# Reshaping a nanobody against a DnaA C-terminal domain

The surface this nanobody covers is mostly helical, with a short stretch of loop, and mixes aromatic, aliphatic and charged side chains. It belongs to the chromosomal replication initiator DnaA C-terminal domain-containing protein of Labilithrix sp.

Target sequence: MIASGVSASGLVLRSPQERDLLALLDDICRRRAVTRDDVCGVMRTKAIVRARHELWWSLRHHADRFFSFEEIGRLFRRDHATVLHGVRAHALRLGERAAT

Starting nanobody: QVQLQESGGGSVQAGGSLTLSCAASGYTLEYMDTGWFRQAPGKENEGVAAISPFGGRITYADSVKGRFTISRDNAKDTVYLRMNSLKPEDTAIYYCASNFDISLSNPDADYWGQGTQVTVSS

All structures and outcomes here come from computer prediction, not laboratory measurement. Numbering is sequential along each chain, with no antibody scheme applied. Replacements are always in the nanobody, and each design is compared with the parent sequence, the best so far. The starting nanobody has no reliably modeled binding position.

## F100R and D108E

Phe100 and Asp108, both in CDR3, have no assignable contacts yet. Replacing them is predicted to reduce affinity. This design cannot be placed reliably either, so contacts offer no explanation.

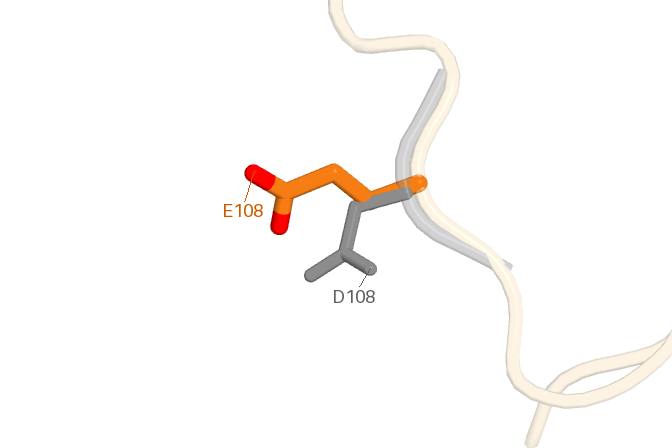
D108E, with the old binder laid onto the new pose and no target residue near enough to draw; close-ups show old side chains gray, new ones orange and target residues blue. In every panel, a dashed line is a polar contact in that particular model; only those that persist from model to model count as bonds in the text.

## G56R

Gly56 in CDR2 has no side chain and no known partner. Modeling suggests that with arginine here the binder gains affinity, and this becomes the parent sequence. A defined pose emerges, with Arg56 hydrogen-bonding to the backbone of target His61 and Ala63. Its long, hydrogen-donating side chain probably helps anchor CDR2.

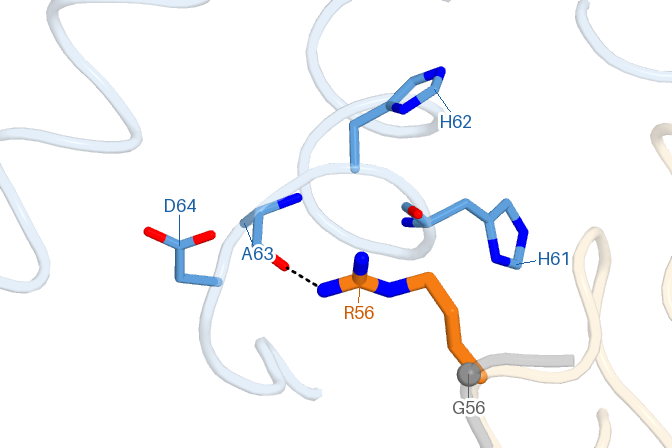
G56R with target His61, His62, Ala63 and Asp64.

## D33L and D101M

Asp33 in CDR1 grazes target Arg60 and His61, while Asp101 in CDR3 rests against target Phe69. Think of this pair as a large downgrade to predicted binding. The pose becomes uncertain. Losing negative charge near a basic surface may hurt, though neither replacement is tested alone.

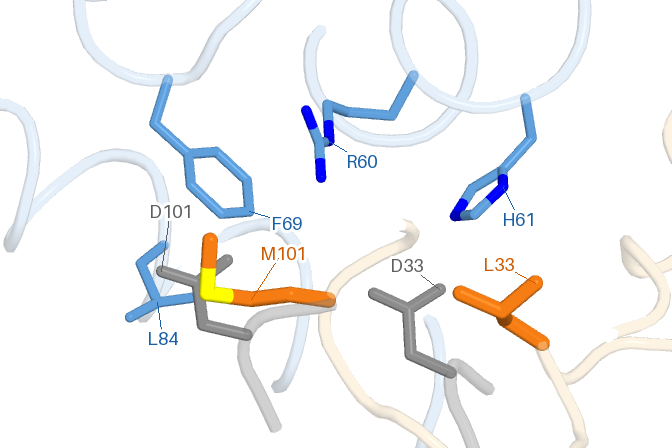
D33L and D101M with target Arg60, His61, Phe69 and Leu84.

## T34M

Thr34 in CDR1 makes no consistent target contact. Methionine is predicted to reduce affinity sharply. No reliable pose remains, which direct contacts do not explain.

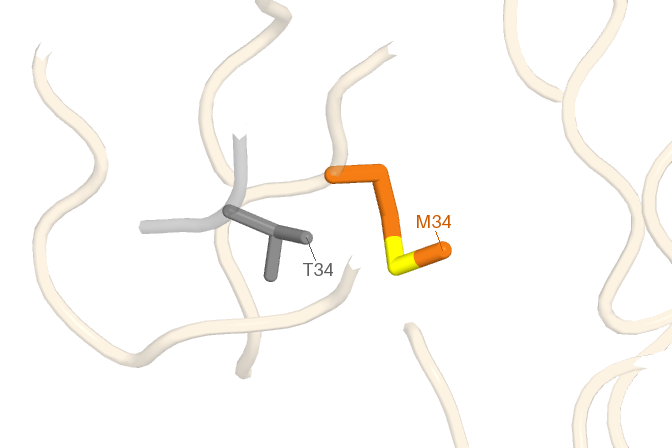
T34M, with no target residue near enough to draw.

## F54T and D108E

Phe54 in CDR2 lies against target Trp57 and His62. Asp108 now forms a salt bridge and a backbone hydrogen bond with target Arg88. With both replaced, the modeled binder loses affinity. Its position is unresolved, perhaps because threonine lacks a ring or glutamate holds its charge too far out.

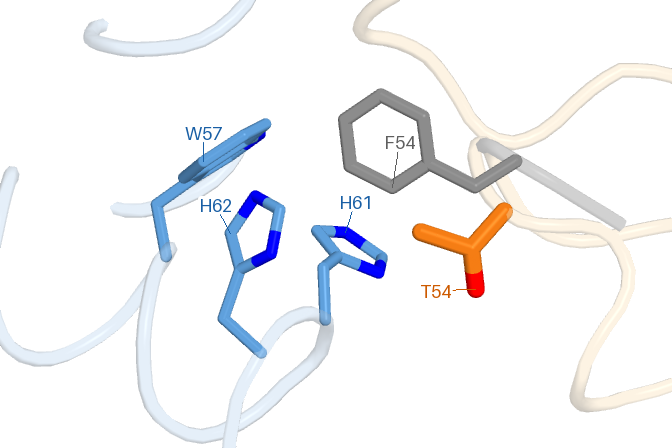
F54T with target Trp57, His61 and His62.

## F54Q and N99W

Phe54 meets target Trp57 and His62, while Asn99 in CDR3 nestles against target Arg88, with hydrogen bonds involving both backbones. These replacements amount to a large predicted downgrade. The model cannot settle on a pose. Losing the ring at 54 or crowding position 99 could be responsible.

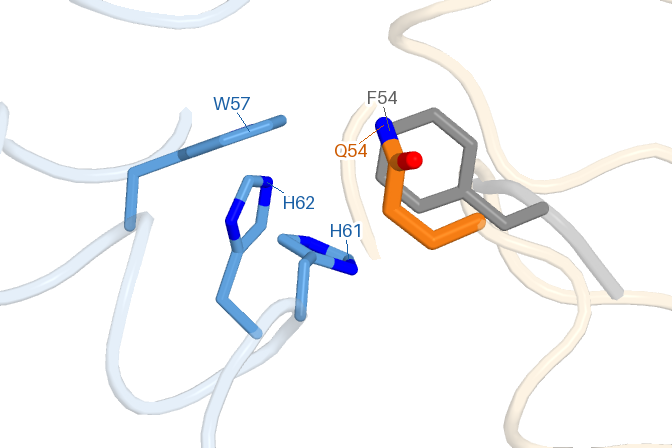
F54Q with target Trp57, His61 and His62.

## P53A and Y111I

Pro53 in CDR2 contacts target His61, and Tyr111 in CDR3 leans on target Leu92. The design is predicted to roughly preserve affinity, and the parent sequence stays. Ala53 still meets His61, now joined by binder Phe54, while Ile111 only brushes Leu92. Small gains and losses may cancel.

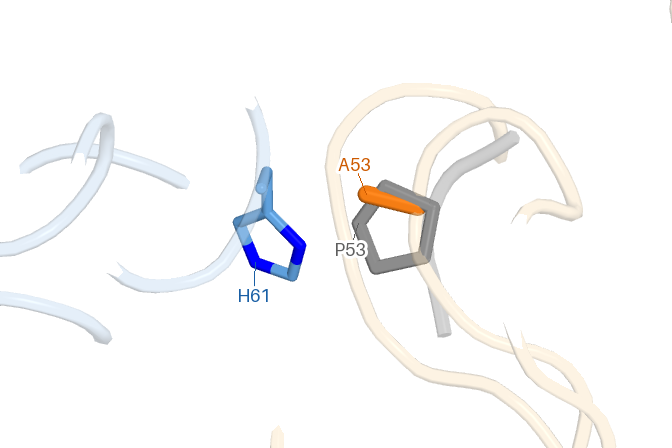
P53A with target His61.

## N99S

Asn99 hydrogen-bonds to target Arg88 and sits close against it. Modeling suggests that with serine the binder loses affinity. The pose is no longer dependable. Serine is also polar, but probably too short to substitute for the amide.

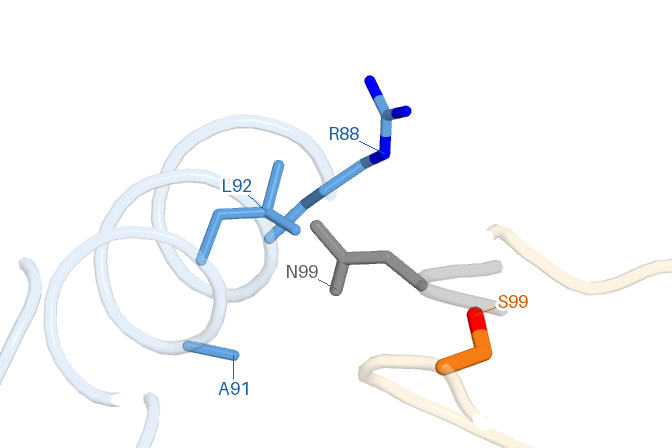
N99S with target Arg88, Ala91 and Leu92.

## D108N

Asp108 holds target Arg88 through its charge and a backbone hydrogen bond. Think of asparagine as a neutral replacement for predicted binding; it is not carried forward. The salt bridge goes but the hydrogen bond stays, suggesting that shape matters more than charge here.

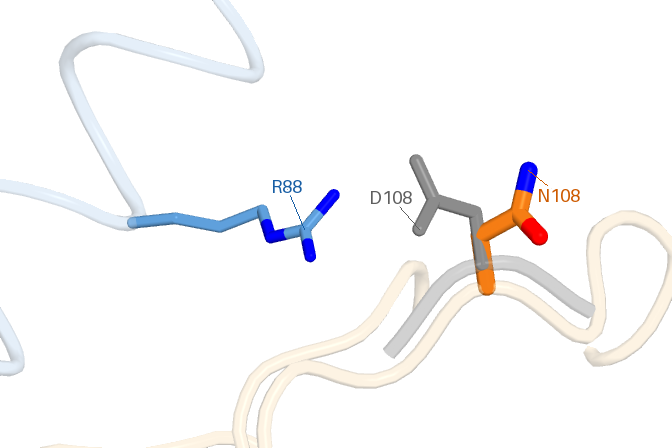
D108N with target Arg88.

## N99W and D108W

Asn99 and Asp108 both engage target Arg88. Tryptophan at both is predicted to reduce affinity greatly. No trustworthy pose survives, plausibly because the large rings cannot fit where compact polar groups sat.

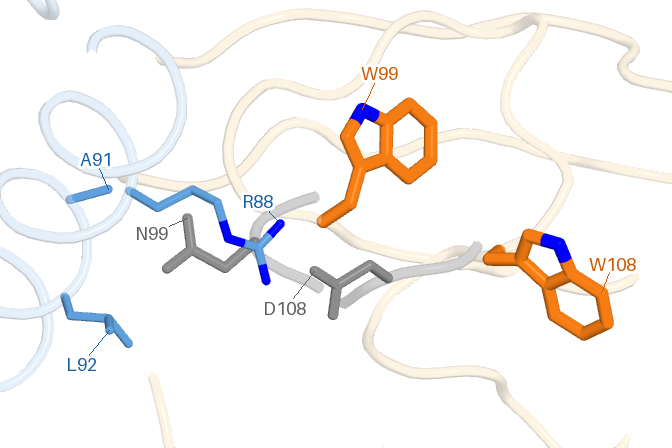
N99W and D108W with target Arg88, Ala91 and Leu92.

## Y31V and D110G

Tyr31 in CDR1 lies against target Trp57 and Leu94, with a backbone hydrogen bond to that tryptophan. Asp110 in CDR3 forms a salt bridge with target Arg88. In the model, the new binder loses much of its affinity. Its placement is uncertain, and either the missing ring or the missing charge could be the cause.

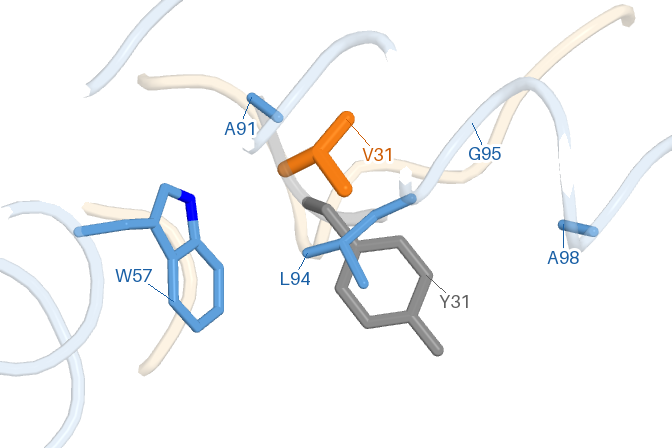
Y31V with target Trp57, Ala91, Leu94, Gly95 and Ala98.

## L29I and F54H

Leu29 in CDR1 has no lasting target contact, while Phe54 adjoins target Trp57 and His62. This pair is a predicted upgrade and joins G56R in the parent sequence. Ile29 also stays off the target, and His54 only skims target His61 and His62. These contacts do not explain the gain.

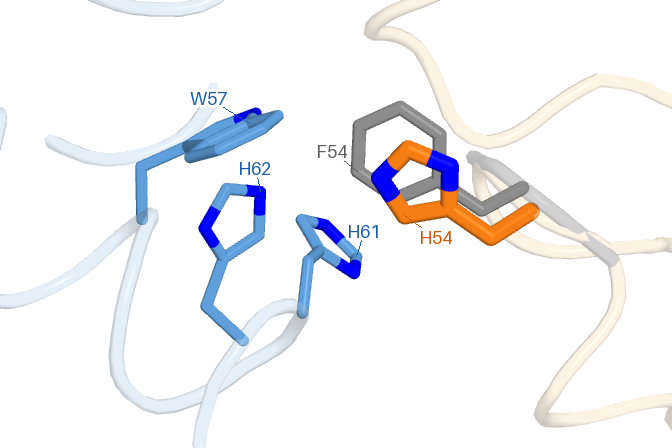
F54H with target Trp57, His61 and His62.

## D108Y

Asp108 keeps its salt bridge to target Arg88 in this parent sequence. Tyrosine is predicted to reduce affinity steeply. The pose becomes unreliable. Since neutral asparagine was tolerated earlier, bulk is a likelier cause than lost charge.

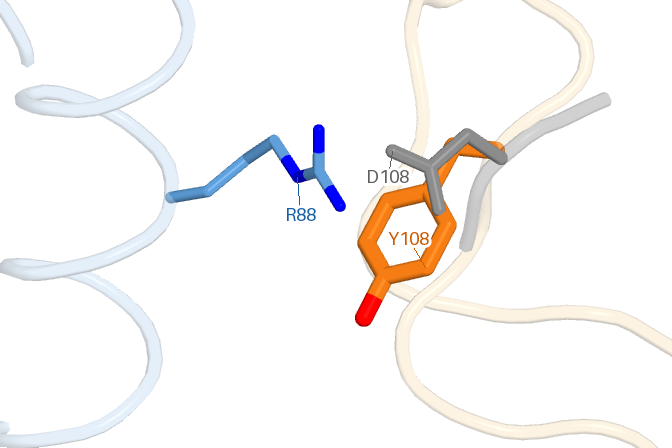
D108Y with target Arg88.

## E30K and T34M

Neither Glu30 nor Thr34 in CDR1 touches the target consistently. Modeling suggests that with both replaced the binder gains affinity, making this the parent sequence.

The new residues also stay off the target, but contacts shift elsewhere. Binder Thr28 gains a backbone-to-backbone hydrogen bond with target Gly95, and binder Tyr111 a hydrogen bond to target Glu96. Binder Met32 leaves target Leu92, binder Asp101 leaves target Phe69, and binder Arg56 loses its bond to target His61. The loops may be settling differently. T34M alone fared badly earlier, so its effect seems to depend on the surrounding sequence.

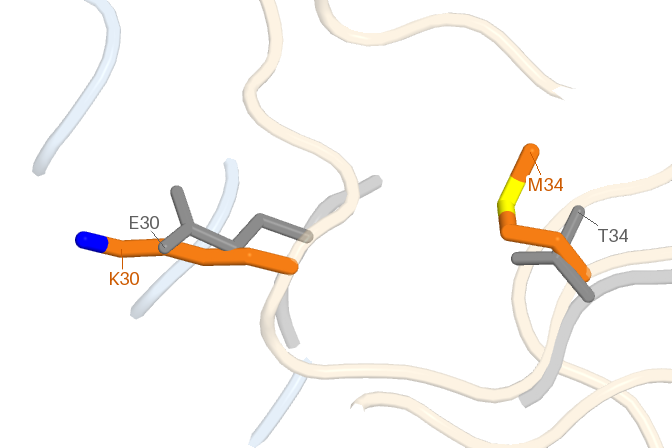
E30K and T34M, with no target residue near enough to draw.

## I29L

Ile29 makes no regular target contact. Think of restoring leucine as a large downgrade to predicted binding. The model loses its defined pose. Contacts give no reason, but isoleucine may support the shape of CDR1 in this sequence.

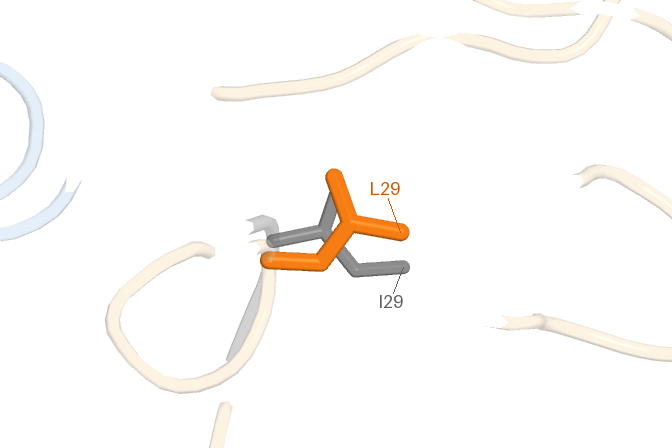
I29L, with no target residue near enough to draw.

## R57Y and N99G

Binder Arg57 in CDR2 rests on target Phe66, and Asn99 bonds to target Arg88. Replacing both is predicted to reduce affinity severely. No clear pose emerges. Glycine removes the amide at 99, a plausible cause, though R57Y may contribute.

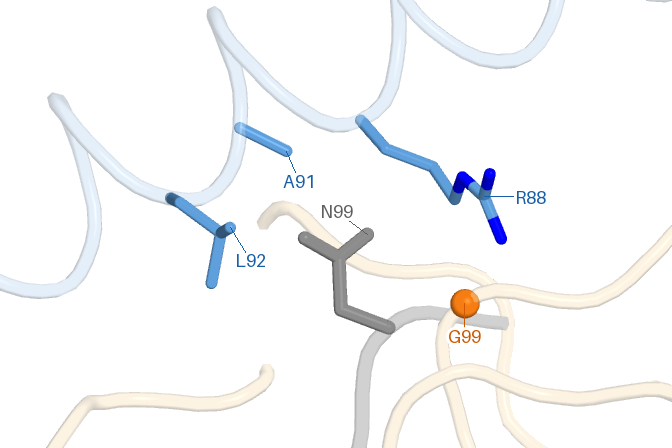
N99G with target Arg88, Ala91 and Leu92.

## Y31V and Y111H

Tyr31 contacts target Trp57, Ala91 and Leu94, while Tyr111 meets target Leu92 and hydrogen-bonds to target Glu96. With both replaced, the modeled binder loses a great deal of affinity. Val31 keeps the same partners, but His111 only grazes Leu92 and lacks the Glu96 bond. Binder Tyr27 also leaves Glu96, while binder Met32 regains Leu92. A looser hold around Glu96 may matter, although Y31V could share the blame.

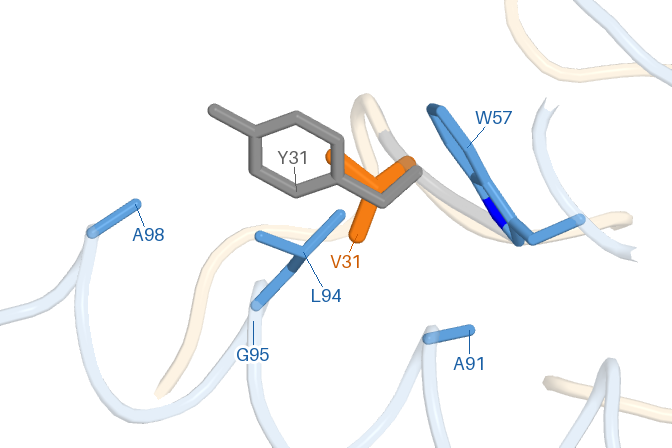
Y31V with target Trp57, Ala91, Leu94, Gly95 and Ala98.

## Y31T and F100Q

Tyr31 sits against target Trp57, Ala91 and Leu94, while Phe100 only lightly meets target Arg88. The pair is a large predicted downgrade. The binder cannot be placed with assurance, possibly because smaller polar groups give up nonpolar contact or loop support.

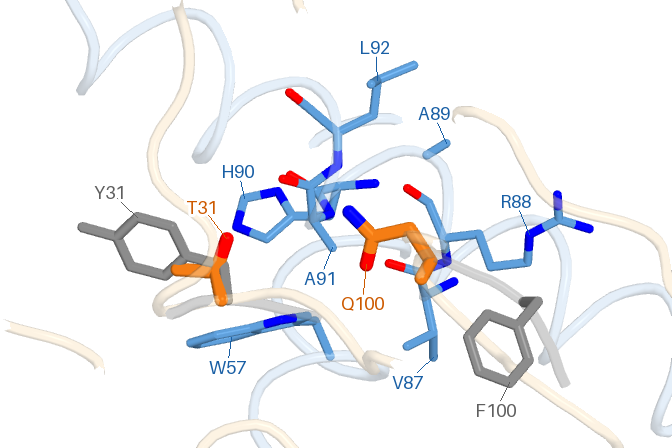
Y31T and F100Q, with the variant laid onto the earlier pose near target Trp57, Arg88, Ala91 and Leu92.

## N99Y

Asn99 remains hydrogen-bonded to target Arg88. Tyrosine is predicted to reduce affinity drastically. The pose is again unresolved. Since smaller serine also fared worse, the site probably needs asparagine's particular size and bonding geometry.

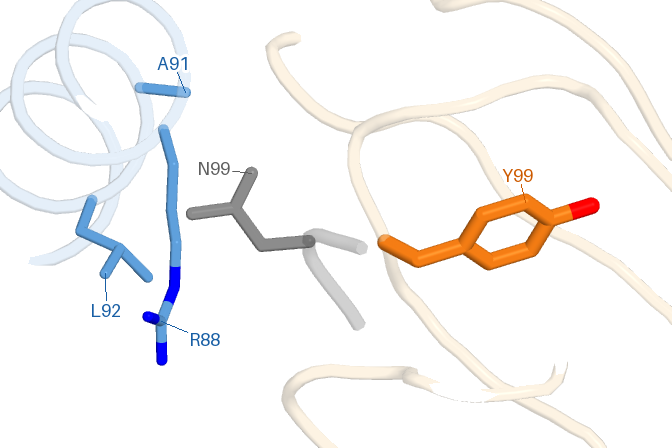
N99Y with target Arg88, Ala91 and Leu92.

## What this target wants from a binder

The best design carries L29I, E30K, T34M, F54H and G56R. It is predicted to bind far better than the start, with moderate confidence in its interface.

Final nanobody: QVQLQESGGGSVQAGGSLTLSCAASGYTIKYMDMGWFRQAPGKENEGVAAISPHGRRITYADSVKGRFTISRDNAKDTVYLRMNSLKPEDTAIYYCASNFDISLSNPDADYWGQGTQVTVSS

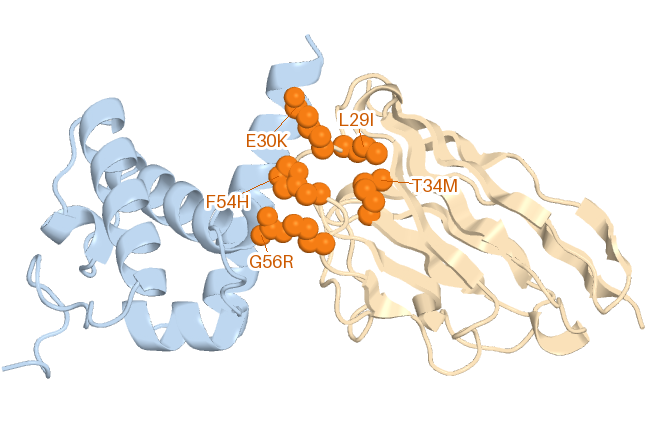
The final complex, with the target pale blue, the binder pale orange and side chains that differ from the start as orange spheres.

The predictions favor compact polar CDR3 residues around target Arg88: asparagine at 99, aspartate or asparagine at 108, and the salt-bridging Asp110, never replaced alone. Along the same helix, binder Tyr27, Thr28, Tyr31, Met32 and Tyr111 cover the stretch from target Ala91 to Ala98. Tyrosine appears to suit 31 and 111, though both were changed only in pairs.

In CDR2, the models favor arginine at 56, reaching the backbone of target Ala63, with binder Pro53 on target His61 and binder Arg57 on target Phe66. They also favor keeping Ile29, Lys30 and Met34 together with His54, despite their scant direct contact. They disfavor bulky rings at 99 or 108, a shorter side chain at 99, and a return to leucine at 29.